Designing a minibinder against an Spx/MgsR family protein

The target was an Spx/MgsR family RNA polymerase-binding regulatory protein from Gammaproteobacteria.

Target sequence: MLNEDRIHLHVYGIRNCDSCRAALKWLQMRNVPHTFHDFRAEGIAPELLKNWLLSPHAAGLVNRRSTTWRQLSAEEKQAAEDNPLELLPAHPTLIKRPVITNGANILDIGFSPSHLEDYI

Starting binder sequence: QISIEEIIKLLKEALKDGKVDFREAMRVFERLVELVISSGKVEKDPELERLLERLIKFLEKYYPKDEEGKSLIQRFKVILYLIESEN

Backbone model:
């Protein structure tokens, strides 16, 4: 029982994002099993997004400082505040990255190695 | 294990005196998430929808500038959307 089932982290983001690359490098150097999910290549499963938006981390998911956010109309911005489930699949670059999970549970939004140390 | 009837009871208790404190609203939300996550689908129930709409309007009136309040309002709206879109 000293070896639990291995933790397997899921990293969601965009391959060319600096924070995503830093997270993946950090996990690789520490031999943490992980899978990367690229929003552009795979989209975002609706059930996954539902779970994230109902979690306590929901407020941190939307990047309101992104170019994508600034280009949204006032109506689209209001829709994102009222009902992001419809808007975010069409605009995955609105999602703050990386999102790092263990199963269904978000561990981090953004990359924080000091925080992740507690879970590996 | 938690049912729509239990959630409706919690909402009625939270709303009965015309005031809902924030902690009561958070407890209701947590129970709703348990129902949505465990079942994957919530049966459409007009009374549940009406009570949720009343709770949202209350939170919007009394916590419009509070960041935790805004977050909770958004999360309740997501749940209401999910309930309304399920057939």
């Amino acid at each position: 029982m000293l070896n639990e089932d291995r933790i397997h982290l899921h990293v969601y983001g965009i391959r060319n994002c600096d924070s995503c690359r830093a997270a993946l490098k950090w996990l690789q150097m520490r031999n943490v099993p992980h899978t990367f999910h690229d929003f552009r290549a795979e989209g975002i499963a609706p059930e996954l997004l539902k779970n994230w938006l109902l979690s306590p981390h929901a407020a941190g998911l939307v990047n309101r400082r992104s170019t994508t956010w600034r280009q949204l109309s006032a109506e689209e911005k209001q829709a994102a505040e009222d009902n992001p489930l419809e808007l975010l699949p069409a605009h995955p670059t609105l999602i703050k990255r990386p999102v790092i999970t263990n199963g269904a549970n978000i561990l981090d939004i953004g990359f924080s190695p000091s925080h992740l140390e507690d879970y590996i | 294990q938690i049912s729509i009837e239990e959630i409706i009871k919690l909402l009625k208790e939270a709303l009965k005196d015309g005031k809902v404190d924030f902690r009561e609203a958070m407890r209701v939300f947590e129970r709703l998430v348990e129902l949505v996550i465990s079942s994957g689908k919530v049966e459409k129930d007009p009374e549940l929808e009406r009570l949720l709409e009343r709770l949202i309007k209350f939170l919007e009136k009394y916590y419009p500038k509070d960041e935790e309040g805004k977050s909770l309002i958004q999360r309740f709206k997501v749940i209401l959307y999910l309930i309304e879109s399920e057939n």

All structures and effects on binding described here were computed rather than measured.

The first variant made three substitutions in the starting binder: F29Y in helix 2, and I79V and Y81R in helix 4. That binder had no reliable placement on the target, so the old residues had no assignable contacts. The predicted effect was negative. The variant could not be placed either, leaving no structural explanation, and the starting sequence remained the template, meaning the best design so far.

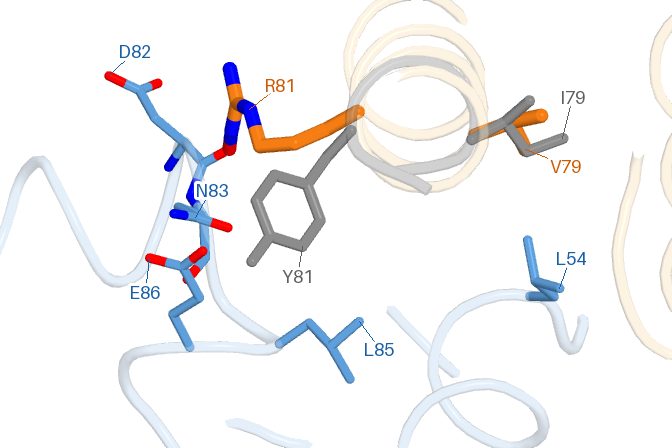
Y81R and I79V, with old side chains in gray, new ones in orange, and target residues including Leu54, Asn83 and Glu86 in blue. In every panel, a dashed line is a polar contact in that particular model; the text follows the consensus of the predictions, so the two can differ.

Next came E43P, at a binder loop glutamate with no assignable partner. Its predicted effect was negative too. Proline restricts the backbone, but with the binding pose still uncertain, the cause remained unclear.

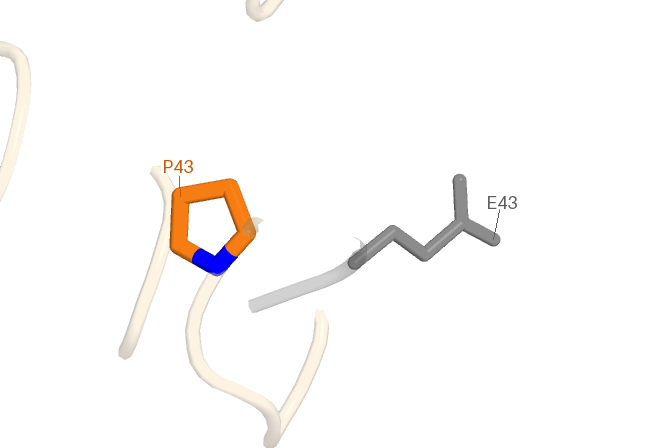
E43P, with no target residue close enough to be drawn.

Q74V replaced a glutamine in helix 4, again without known contacts. The predicted effect was large and positive. The binder now adopted a well-defined pose, with its Val74 against the target's Ala58. A compact nonpolar side chain probably suited alanine's methyl group better than a long polar one. This variant became the template.

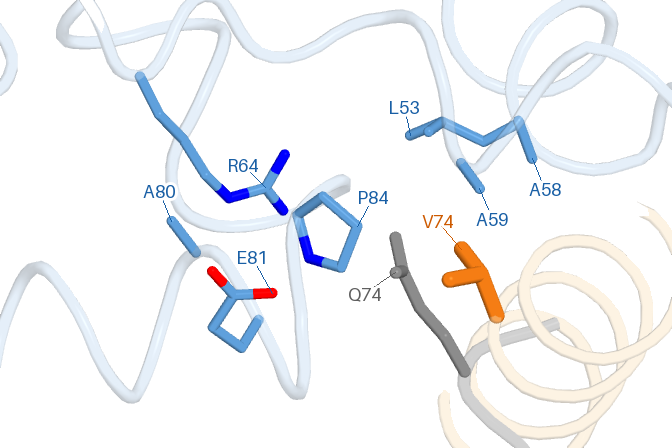
Q74V among target residues including Leu53, Ala58 and Ala59.

K70A and R75K were then made together in helix 4. The binder's Lys70 only grazed target Ala59, whereas its Arg75 hydrogen-bonded to the backbone of target Leu54 and Ser55 and lay against both of them and Pro56. The pair had a strongly negative predicted effect, and no dependable pose remained. Losing the well-connected arginine seemed the likelier cause, though this variant could not separate the two.

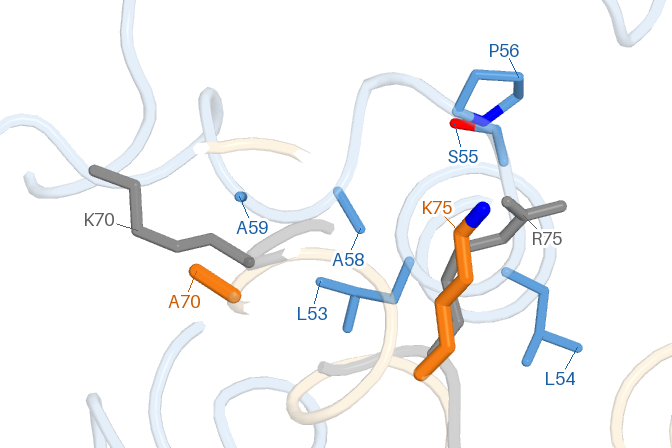
R75K and K70A beside target Leu54, Ser55, Pro56 and Ala59.

Y81T shortened a helix 4 tyrosine that rested on the target's Asn83, Leu85 and Glu86. The predicted effect was about neutral. The threonine touched only Asn83 but formed a hydrogen bond with it, perhaps offsetting the lost ring contacts. The template kept its tyrosine.

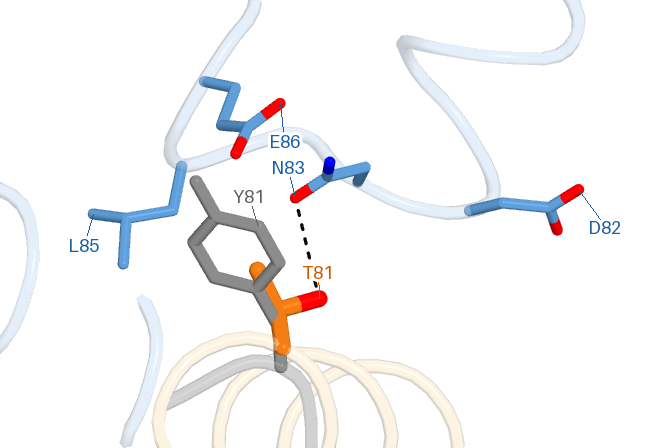
Y81T with target Asp82, Asn83, Leu85 and Glu86.

V78L and L82F enlarged two helix 4 residues: Val78, which met target Leu53 and Leu54, and Leu82, which met target Lys50 and Leu85. Here the predicted effect was strongly negative, and the binder could no longer be placed with confidence. The patch may have lacked room for one or both larger side chains.

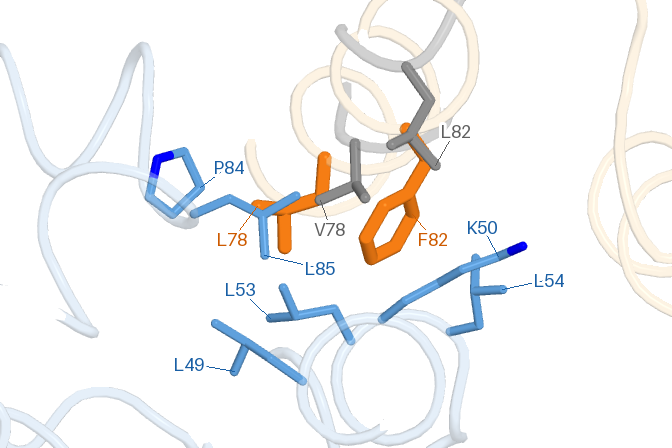
V78L and L82F near target Lys50, Leu53, Leu54 and Leu85.

R75K was then tested alone, changing the arginine that bonded to the backbone of target Leu54 and Ser55. A large negative effect was predicted, and the pose again became uncertain. Lysine retained the charge, so what mattered was probably arginine's reach and its flat guanidinium group, which can donate hydrogen bonds to neighboring carbonyls at once.

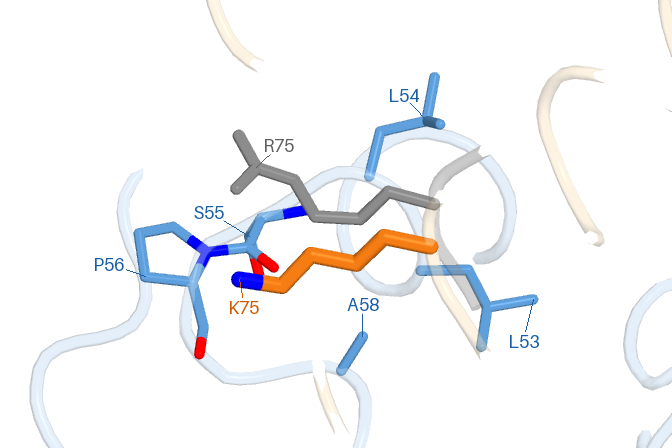
R75K beside target Leu54, Ser55 and Pro56.

S71P replaced a helix 4 serine that hydrogen-bonded to the backbone of target Pro56 and Ala59. The predicted effect was strongly negative, with no reliable pose left. Proline cannot donate a hydrogen bond and can distort a helix, and either might have contributed.

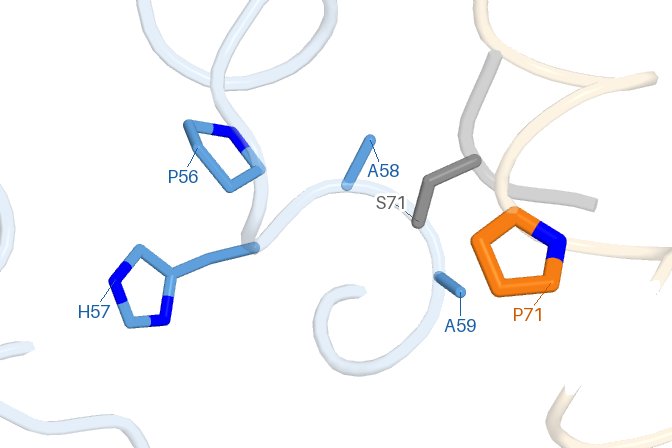
S71P with target Pro56, His57, Ala58 and Ala59.

V78T introduced a hydroxyl where the binder's valine lay against target Leu53 and Leu54. This had a positive predicted effect. Threonine has nearly the same branched shape as valine, and it kept both leucine contacts. That similarity could explain why it fitted, but the contacts did not explain why it did better. Thr78 joined the template.

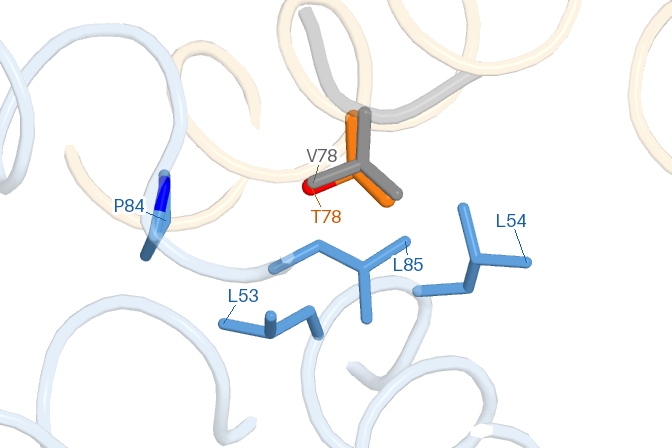
V78T near target Leu53, Leu54, Pro84 and Leu85.

The next variant combined G18E, at a loop position with no steady target contact, and Y81T, at the tyrosine touching target Asn83, Leu85 and Glu86. The predicted effect was positive. The binder's Thr81 hydrogen-bonded to target Asn83 and touched both it and Glu86, while its Ser71 gained packing against target Pro56. Y81T had been neutral earlier, so the gain could have reflected G18E, the presence of Thr78, or their combination with Thr81. Both substitutions were carried forward.

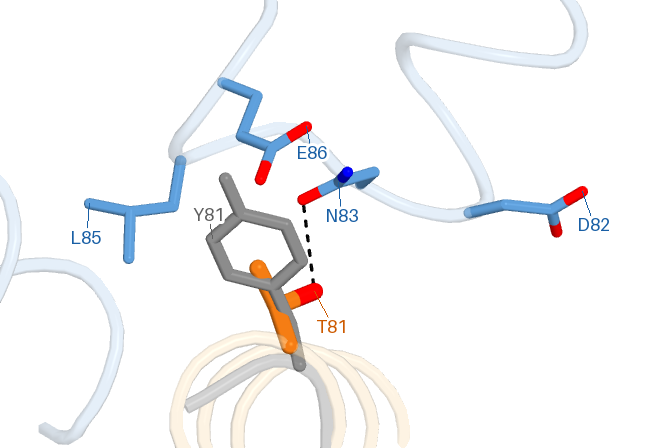
Y81T beside target residues including Asn83 and Glu86.

S71V put a nonpolar side chain in place of the serine bonded to the backbone of target Pro56 and Ala59. Its predicted effect was large and negative. Valine still touched Pro56, but the hydrogen bonds were gone, plausibly leaving backbone groups without a partner. The binder's Arg75 also lost its bond to target Ser55 and its contact with Pro56. Binder Val74 gained a contact with target Ala59, while binder Glu60 approached the like-charged target Asp82.

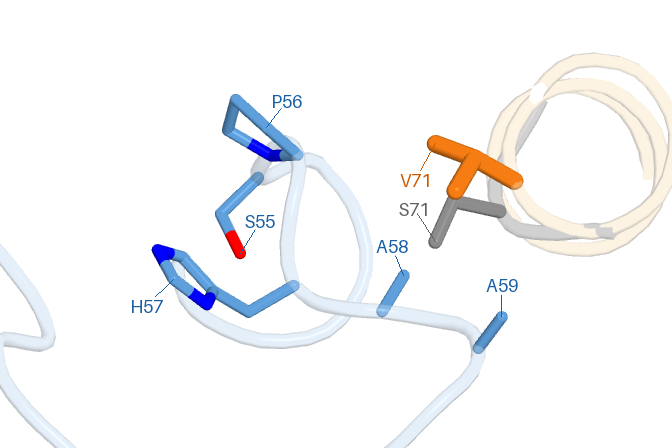
S71V alongside the target stretch from Ser55 to Ala59.

F29L and K77R changed Phe29 in helix 2, which leaned on target Leu54, and Lys77 in helix 4, which lay against target Asp82, formed a salt bridge with it and hydrogen-bonded to the backbone of target Glu81. Together they had a negative predicted effect. The leucine made no lasting contact, and the arginine touched Asp82 without either polar interaction. The binder's Ser71 and Thr81 lost packing as well. Either substitution could have been responsible.

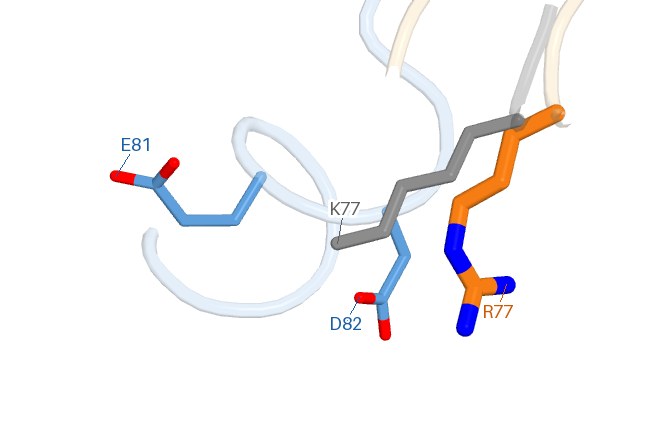
K77R with target Glu81 and Asp82.

A14V, S39E and S85N followed, in helices 1, 2 and 4 respectively. None of the old residues touched the target consistently. The predicted effect came out positive. The binder's Asn85 now hydrogen-bonded to target Glu86, and its Ile37 came against target Leu54, while Val14 and Glu39 made no steady contact. Asparagine's longer reach offered a plausible explanation, although its contribution was not isolated. All three entered the template.

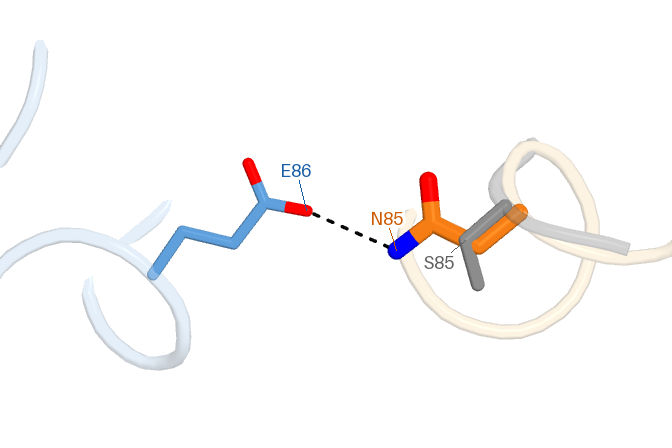
S85N beside target Glu86.

F29L, on its own, removed the aromatic ring that met target Leu54. A negative effect was predicted. The new leucine did not hold that contact, and binder Ile37 also left Leu54, as binder Val33 and Ile79 moved against it. Binder Glu60 again neared the negative charge of target Asp82. The larger ring probably supplied packing that this rearrangement could not replace.

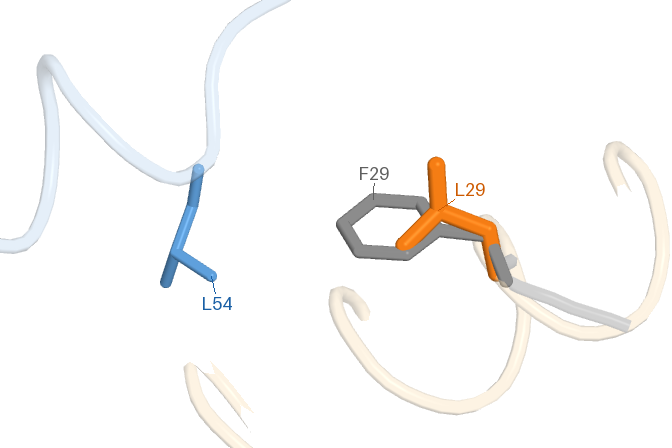
F29L with target Leu54.

E67D and K77A shortened two helix 4 side chains. Glu67 merely brushed target Ala59, while Lys77 engaged target Asp82 and the Glu81 backbone. The predicted effect was strongly negative. The new aspartate had no stable contact, and the alanine only skimmed target Asp82 and Asn83. Losing lysine's salt bridge and hydrogen bond was the likelier cause, though E67D may have contributed.

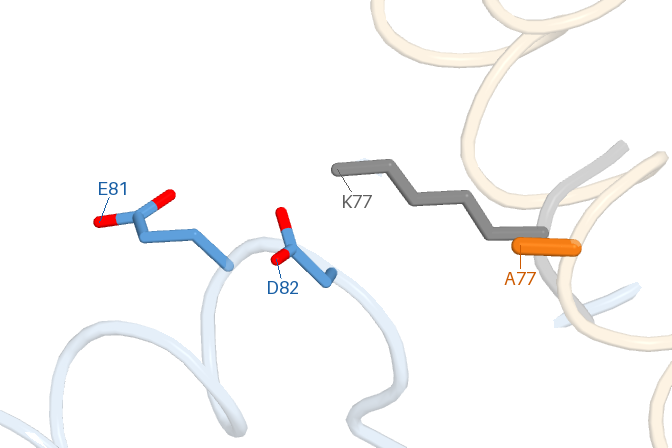
K77A near target Glu81 and Asp82.

R54K, at a helix 3 arginine with no steady target partner, was paired with S71V, at the serine bonded to target Pro56 and Ala59. This variant showed a large negative predicted effect. Binder Lys54 made no regular contact, and Val71 touched both of serine's partners but bonded to neither. As with S71V alone, nonpolar contact apparently could not stand in for the hydrogen bonds.

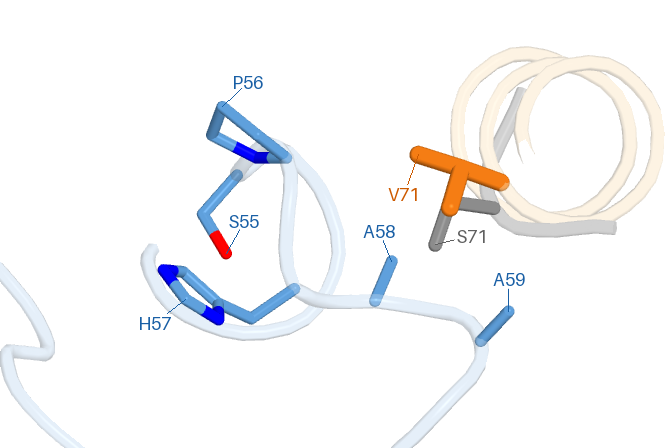
S71V among target residues including Pro56 and Ala59.

F29I, V74I and R75L altered the phenylalanine on target Leu54, the valine on target Ala58, and the arginine running along target Leu54 to Pro56. Their combined predicted effect was strongly negative, and no trustworthy pose emerged. Leucine's side chain cannot make arginine's hydrogen bonds, but losing the ring or adding bulk beside Ala58 could also have mattered.

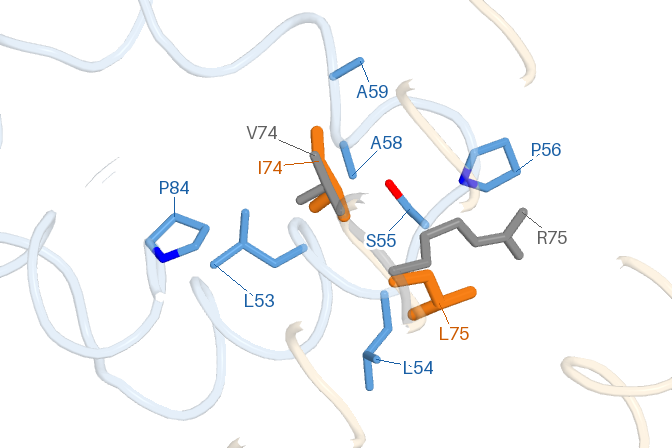
R75L and V74I laid onto the template's pose, near target Leu54, Ser55, Pro56 and Ala58.

Another variant joined S71V, V74I and T81L. In the template, the serine bonded to target Pro56 and Ala59, the valine met Ala58, and the threonine bonded to Asn83 and touched Glu86. The predicted effect was large and negative, leaving the binder's position unresolved. S71V had been costly by itself, so little could be inferred about the other two.

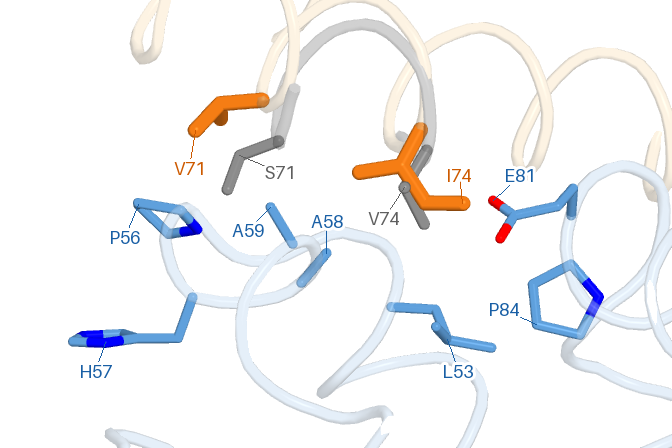
V74I and S71V near target Pro56, Ala58 and Ala59.

F29A and S71T changed the ring resting on target Leu54 and the serine bonded to target Pro56 and Ala59. A strongly negative effect was predicted. The alanine lost touch with the target, and binder Val33 moved against Leu54. Binder Thr71 still touched Pro56 but, despite its hydroxyl, made neither hydrogen bond. Its extra methyl may have disturbed the geometry, although that cost could not be separated from the loss of the ring.

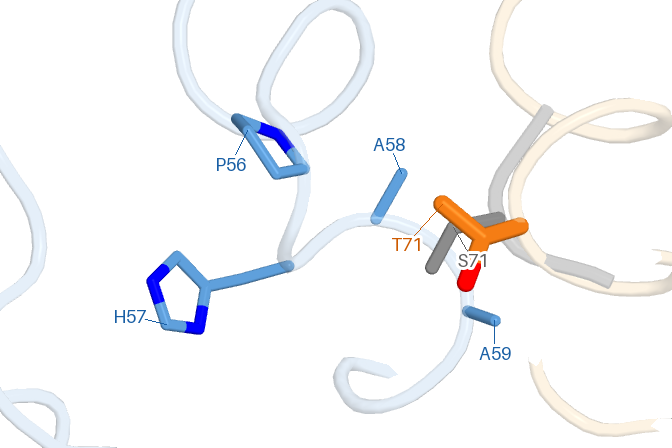
S71T with target Pro56, His57, Ala58 and Ala59.

The best design overall was therefore the template carrying A14V, G18E, S39E, Q74V, V78T, Y81T and S85N. Relative to the start, their predicted effect was large and positive, and the interface was modelled with confidence.

Final binder sequence: QISIEEIIKLLKEVLKDEKVDFREAMRVFERLVELVISEGKVEKDPELERLLERLIKFLEKYYPKDEEGKSLIVRFKTILTLIENEN

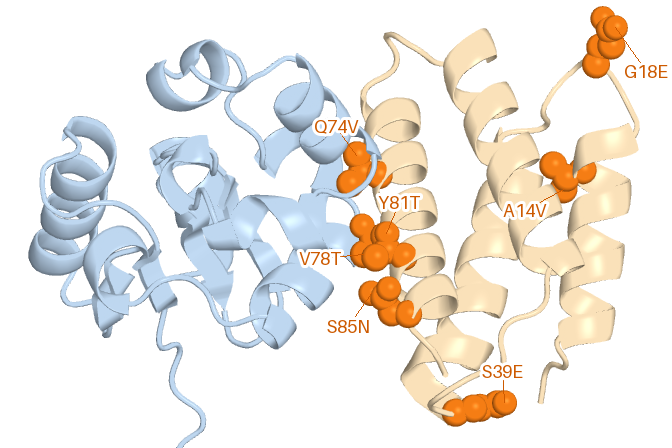
The whole final complex, with the target pale blue, the binder pale orange, and side chains that differ from the start as orange spheres.

So what did this target want from a binder? The predictions favored an interface carried by helix 4, with polar groups reaching the target's backbone: serine at binder position 71 for Pro56 and Ala59, and arginine at 75 for Leu54 and Ser55. Between them, they favored a compact nonpolar valine at 74 against target Ala58, the source of the largest gain. Lysine at binder position 77 paired with target Asp82 and the Glu81 backbone, although it was never changed alone.

Farther along the binder, the favored design had a small branched threonine at 78 against target Leu53 and Leu54, and leucine at 82 against target Lys50 and Leu85. Its polar Thr81 and Asn85 bonded to target Asn83 and Glu86, with less certain individual benefit. From helix 2, the aromatic Phe29, supported by Ile37, covered target Leu54.

The predictions argued against proline or valine at binder position 71, lysine at 75, leucine at 29, and enlarging 78 and 82 together. Keeping a side chain's charge or nonpolar character was not always enough, and its reach and hydrogen-bonding geometry appeared to matter as well.